# Antibody Fv design against a phage gp6-like head-tail connector protein

Target, a phage gp6-like head-tail connector protein from Bacillota (residues unprefixed): MLTIEEVKQYLHLDSDAEDDYLRILILLAGEMCENYTRLAMPDELPESYKQAMLVCIGYFFEQRDGTKNGVPSIFYTLLRPYRKAAF

Starting Fv (heavy chain H: and light chain L:, each numbered sequentially): VH: QVQLVQSGAEVKKPGASVKVSCKASGYDILSYVLTWVRQAPGQGLEWMGWIIPYNGFTNYAQRLQGRVTMTTDTSTSTAYMELRSLRSDDTAVYYCARGLDLEYVKDGGQLDPWGQGTLVTVSS VL: DIQMTQSPSSLSASVGDRVTITCRASQSISKRLNWYQQKPGKAPKLLISAASTLQSGVPSRFSGSGSGTDFTLTISSLQPDDFATYYCQQASLLSQTFGQGTKLEIK

All structures and binding outcomes here are computational predictions, and none comes from an assay.

## CDR-H2 and the third loops

Trial 1 pairs H:V105N with L:L94E and is classified as affinity-reducing in the prediction. In CDR-H3, H:V105 packs against R23, I24 and L27, and asparagine loses I24. In CDR-L3, L:L94 lies against L28, E31 and M32. Glutamate keeps M32 and the backbone hydrogen bond to E31, and adds hydrogen bonds with M32, N35 and K68, but gives up packing on L28 and E31. CDR-H2 also gains hydrogen bonds. These polar gains apparently do not repay the lost hydrophobic contact, though the cost cannot be assigned to either mutation. The starting design remains the reference.

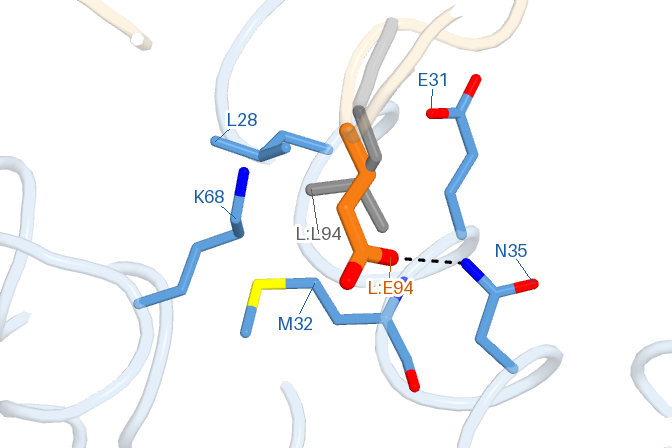
L:L94E with target residues L28, E31, M32, N35 and K68, showing the old side chain in gray, the new one in orange and the target's residues in blue. The close-ups each come from a single predicted structure, whose polar contacts are dashed; only those that persist from model to model count as bonds in the text.

Trial 2 introduces H:Y54F and H:L100F, and the predicted interaction with the target is essentially unaffected. H:Y54, in CDR-H2, rests on Y21 and hydrogen-bonds to its backbone. Phenylalanine lacks the hydroxyl and only grazes E18. In CDR-H3, H:L100 touches I24, whereas its replacement finds no steady partner. Both original contacts seem dispensable, and the reference stands.

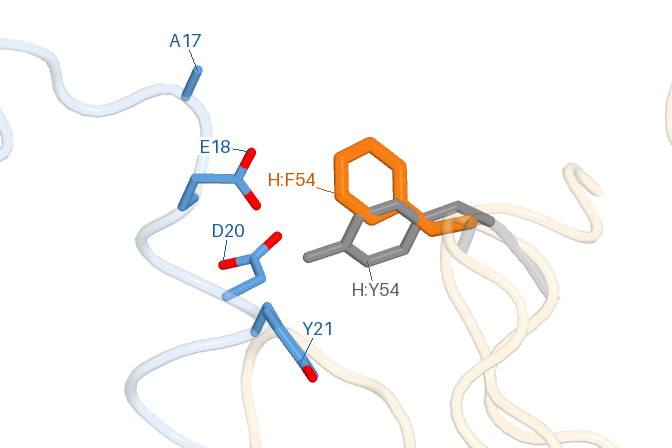
H:Y54F with target residues A17, E18, D20 and Y21.

Trial 3 combines H:N59K and L:S92Q, with no clear effect on computed binding. H:N59, in CDR-H2, packs and hydrogen-bonds with T67, while lysine only brushes F60. In CDR-L3, L:S92 hardly reaches E31, but the longer glutamine lies against it and hydrogen-bonds to N35. Nearby, L:L93 gains I24, H:F57 loses G66, and H:Q65 and L:Q27 form hydrogen bonds to the target backbone. Gains and losses may cancel, and neither mutation is kept.

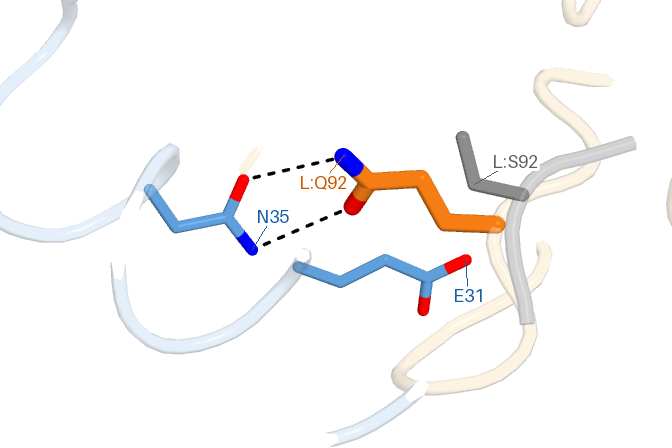
L:S92Q with target residues E31 and N35.

Trial 4 makes H:F57W and L:S92E, a pair predicted to be strongly affinity-reducing. In the reference, H:F57 of CDR-H2 sits among Y21, L25, L28, F60 and the loop residues R64, G66 and T67. The variant has no reliable pose, so its contacts cannot be read. Tryptophan may be too bulky for this largely hydrophobic pocket, and glutamate at L:92 would bring a negative charge close to E31. Either could be responsible, and both are dropped.

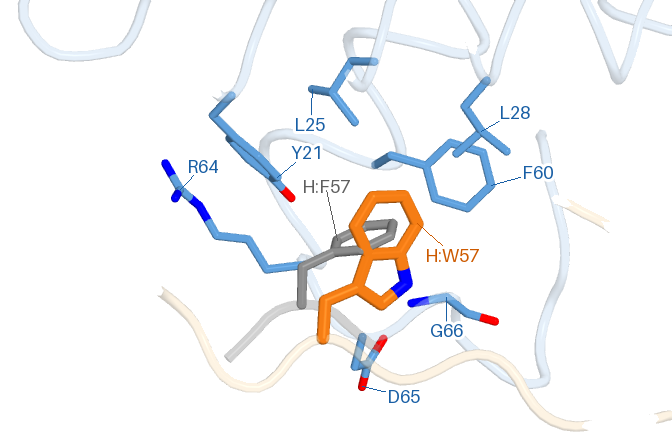
H:F57W with target residues Y21, L25, L28, F60, R64, D65 and G66.

Trial 5 tests H:F57L with L:L93P, and the modelled interaction suffers badly. Again the Fv cannot be placed with confidence. Leucine is hydrophobic but lacks the flat ring that H:F57 presents to Y21 and F60. L:L93, in CDR-L3, packs against L27, L28 and E31 and hydrogen-bonds to E31 through its backbone. Proline has no backbone NH to donate and restricts the loop's shape. Both are plausible causes, and the reference is unchanged.

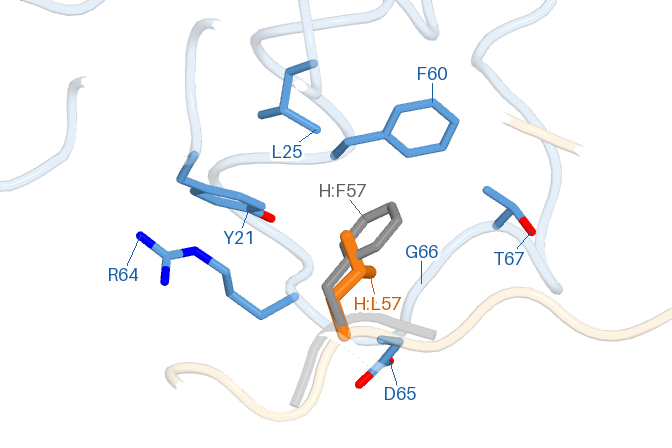
H:F57L, laid onto the reference pose, with target residues Y21, L25, F60, R64, D65, G66 and T67.

## Around E18, D20, E31 and E34

Trial 6 brings in H:E103K and L:S92L, and the predicted effect on binding is favorable. H:E103, in CDR-H3, is only just in reach of D20, which carries the same charge. Lysine reverses that charge and forms a salt bridge. Leucine at L:92 packs against E31, which serine scarcely touches, and L:L93 extends its contact to I24. Glutamine brings similar packing in trial 3 without a net gain, which hints at a role for the charge reversal, but neither mutation is tested alone. This variant becomes the reference.

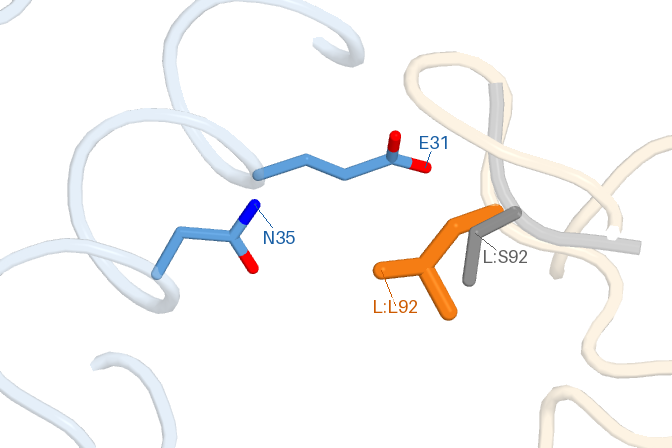
L:S92L with target residues E31 and N35.

Trial 7 pairs H:N55D with H:L100I and is classified as strongly affinity-reducing in the model. H:N55, in CDR-H2, lies against Y21. Aspartate keeps that contact and gains a salt bridge with R64, but also sits near the negative E18. Isoleucine at H:100 loses I24, as does L:L93. Since H:100 loses the same contact harmlessly in trial 2, repulsion from E18 is the likelier explanation, though it is not isolated. Neither mutation is carried forward.

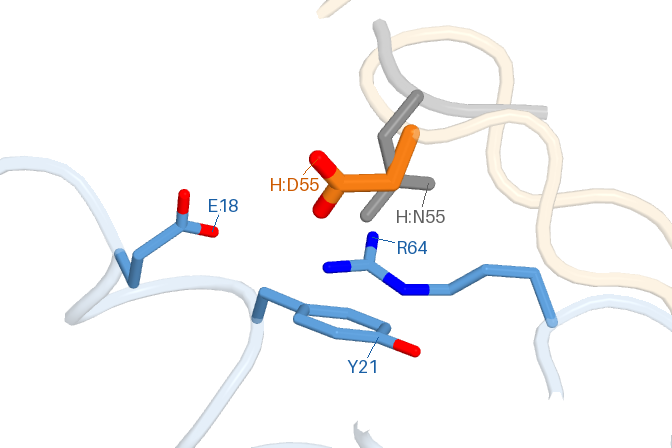
H:N55D with target residues E18, Y21 and R64.

Trial 8 changes two neighbors in CDR-L1, L:I29V and L:S30R, and the predicted interaction benefits. Neither original residue has a steady contact with the target, nor does the new valine. The long, positive arginine reaches E34 and forms a salt bridge, while H:K103 now also packs against D20. The new bridge is the most evident explanation, although valine could contribute by adjusting the loop. Both mutations join the reference.

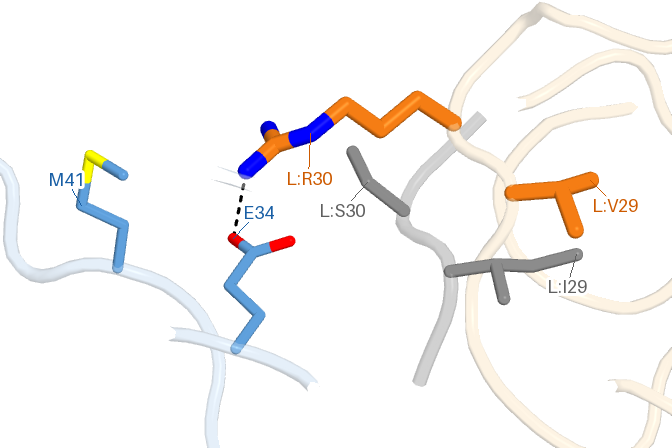
L:S30R and L:I29V with target residues E34 and M41.

## The hydrophobic patch and its edges

Trial 9 combines H:F57R and H:L102F, with an unfavorable effect on computed binding. Arginine at H:57 still touches Y21, F60 and R64 and hydrogen-bonds to the backbone of Q63, but it loses L25, L28 and G66. A charged side chain probably suits the leucines of this pocket poorly. In CDR-H3, H:L102 packs on D20 and I24, and phenylalanine keeps only I24. H:K103 also loses its packing and salt bridge with D20, and H:V105 loses L27, which L:R32 picks up. The penalty could come from either loop, and the reference stays.

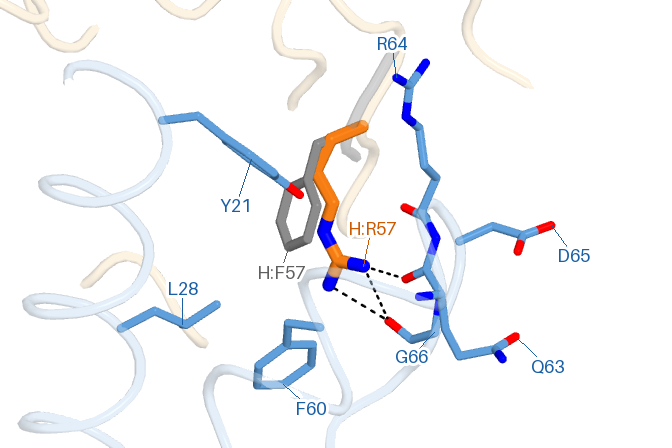
H:F57R with target residues Y21, L28, F60, Q63, R64, D65 and G66.

Trial 10 introduces H:L102V and L:L94Y, and is predicted to be roughly affinity-neutral. The smaller valine preserves both contacts of H:L102. In the reference, L:L94 packs against L28, E31, M32, N35 and K68. Tyrosine retains M32, N35 and the backbone hydrogen bond to E31, and adds a hydrogen bond to N35. H:K103, H:V105 and L:L93 each shed some packing. L:L94 loses L28 here as in trial 1, so that loss need not be costly by itself. Neither mutation is adopted.

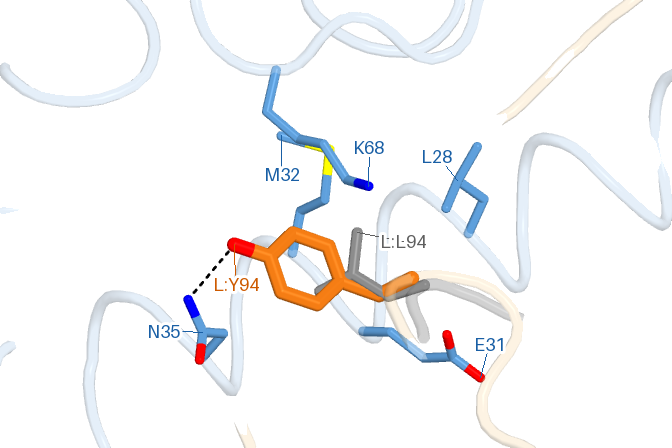
L:L94Y with target residues L28, E31, M32, N35 and K68.

Trial 11 makes H:G56I and L:R30D, and the modelled interaction suffers. H:56, in CDR-H2, only grazes R64 as either glycine or isoleucine. Aspartate at L:30 is short and shares the charge of E34, and the salt bridge disappears. H:L102 also loses D20, and L:L93 loses I24. Together with trial 8, this supports a positive residue near E34, although replacing a glycine may carry its own cost in backbone strain. The reference is retained.

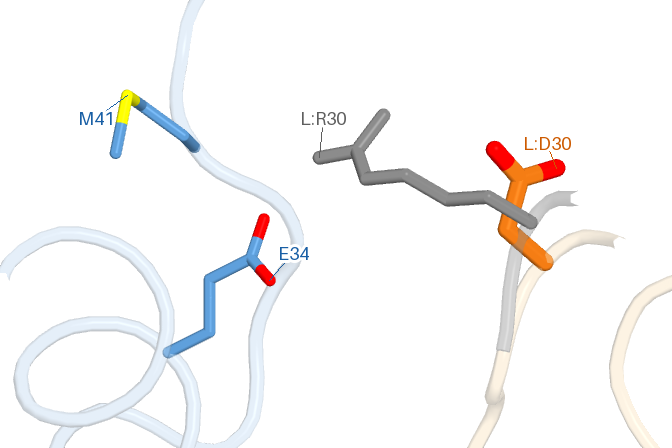
L:R30D with target residues E34 and M41.

## CDR-H2 and the CDR-L3 and CDR-H3 contacts

Trial 12 tests H:Y54R with H:T58N, and the predicted effect on binding is about null. Arginine at H:54 trades the contacts with Y21 for a salt bridge with E18. H:T58, in CDR-H2, skims R64, D65 and G66, while asparagine makes a backbone-to-backbone hydrogen bond with G66. H:L102 again loses D20, and L:L93 loses I24. A new salt bridge evidently does not guarantee a net gain, and the reference is unchanged.

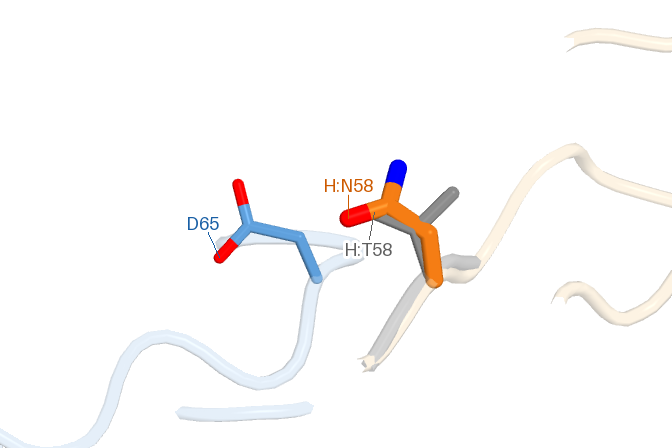
H:T58N with target residue D65.

Trial 13 pairs H:Y54F with H:T58R and is classified as affinity-neutral, or nearly so, in the prediction. Phenylalanine at H:54 lets go of Y21 and has no steady contact. H:R58 forms backbone-to-backbone hydrogen bonds with R64 and G66, and H:N59 gains packing on G66. The same D20 and I24 contacts lapse as in trial 12. Because the new bonds use only the backbone, side-chain identity at H:58 may matter little. Neither mutation is kept.

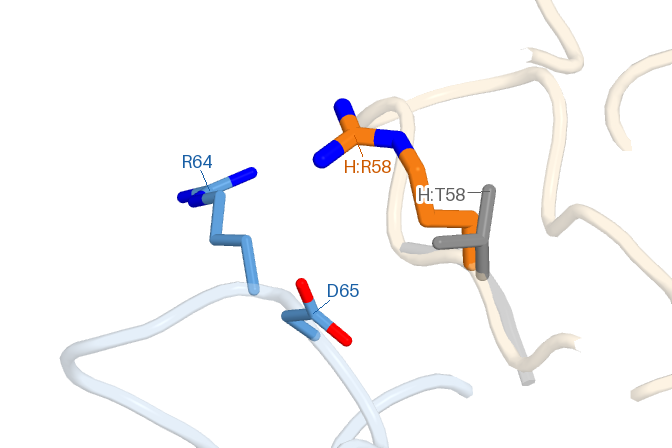
H:T58R with target residues R64 and D65.

Trial 14 combines L:L92F and L:L93T, and the computed interaction suffers severely. No trustworthy pose emerges. In the reference, L:L92 rests on E31, and L:L93 covers I24, L27 and L28. Threonine is shorter and more polar and would probably leave that patch poorly covered, while phenylalanine may crowd E31. As in trial 5, replacing L:L93 accompanies a large predicted loss, but each time a second mutation is present. The reference stands.

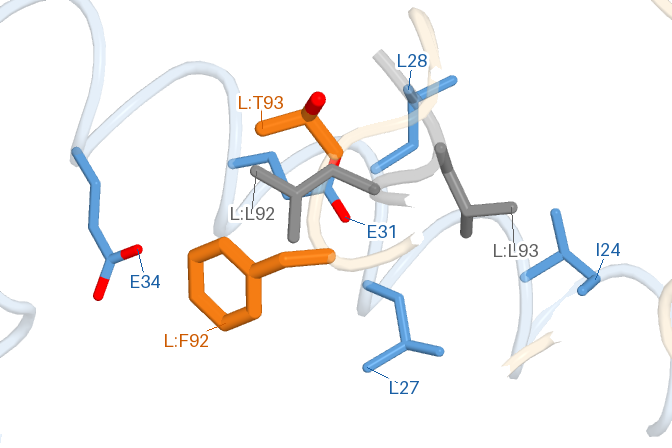
L:L93T and L:L92F, laid onto the reference pose, with target residues I24, L27, L28, E31 and E34.

Trial 15 introduces H:Y54S and H:K103R, with essentially no effect on predicted binding. The small serine loses Y21 and finds no other steady partner. Arginine at H:103 stays positive but only brushes D20, without the packing or salt bridge of lysine, and H:L102 loses D20 too. The contacts do not explain why these losses are tolerated. Removing the original glutamate's negative charge may matter more than the bridge itself. Neither mutation is adopted.

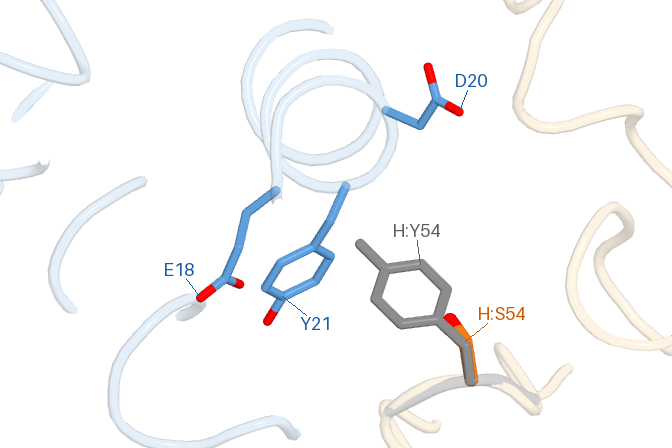
H:Y54S with target residues E18, D20 and Y21.

## The resulting interface

The best design is the reference set in trial 8, carrying H:E103K, L:I29V, L:S30R and L:S92L. It is predicted to bind better than the starting Fv, and its interface is modelled with moderate confidence.

Its sequence: VH: QVQLVQSGAEVKKPGASVKVSCKASGYDILSYVLTWVRQAPGQGLEWMGWIIPYNGFTNYAQRLQGRVTMTTDTSTSTAYMELRSLRSDDTAVYYCARGLDLKYVKDGGQLDPWGQGTLVTVSS VL: DIQMTQSPSSLSASVGDRVTITCRASQSVRKRLNWYQQKPGKAPKLLISAASTLQSGVPSRFSGSGSGTDFTLTISSLQPDDFATYYCQQALLLSQTFGQGTKLEIK

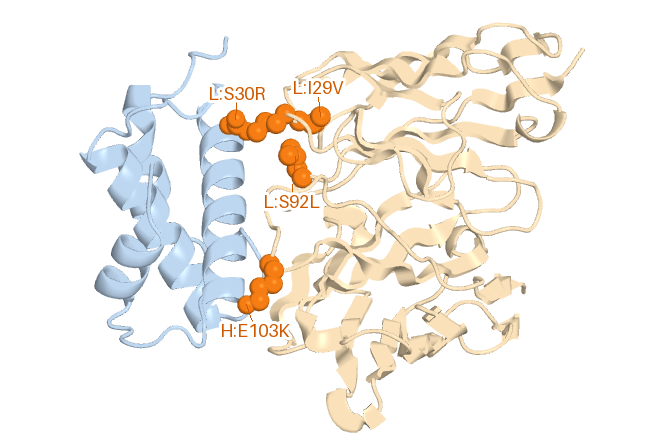
The whole final complex, with the target in pale blue, the binder in pale orange and the side chains that differ from the start as orange spheres.

The predictions favor a binder that covers the target's hydrophobic helical surface. H:F57 occupies the pocket of Y21, L25, L28 and F60, and L:L93 covers I24, L27 and L28. Every variant replacing either fares worse, always alongside another mutation, so phenylalanine and leucine are the best-supported choices. Nonpolar side chains at H:I52, H:L102, H:V105 and L:L94 complete the patch. Valine at H:102 and tyrosine at L:94 are tolerated together, and the backbones of L:93 and L:94 hydrogen-bond to E31.

At the acidic edges, the predictions favor a positive side chain at L:30 facing E34, lysine or arginine at H:103 near D20, and an uncharged residue such as leucine at L:92 against E31. H:54 and H:58 accept varied side chains without a clear gain. The changes to avoid appear to be adding negative charge near E18, E31 or E34, reshaping H:F57 or L:L93, and trading central hydrophobic packing for extra hydrogen bonds.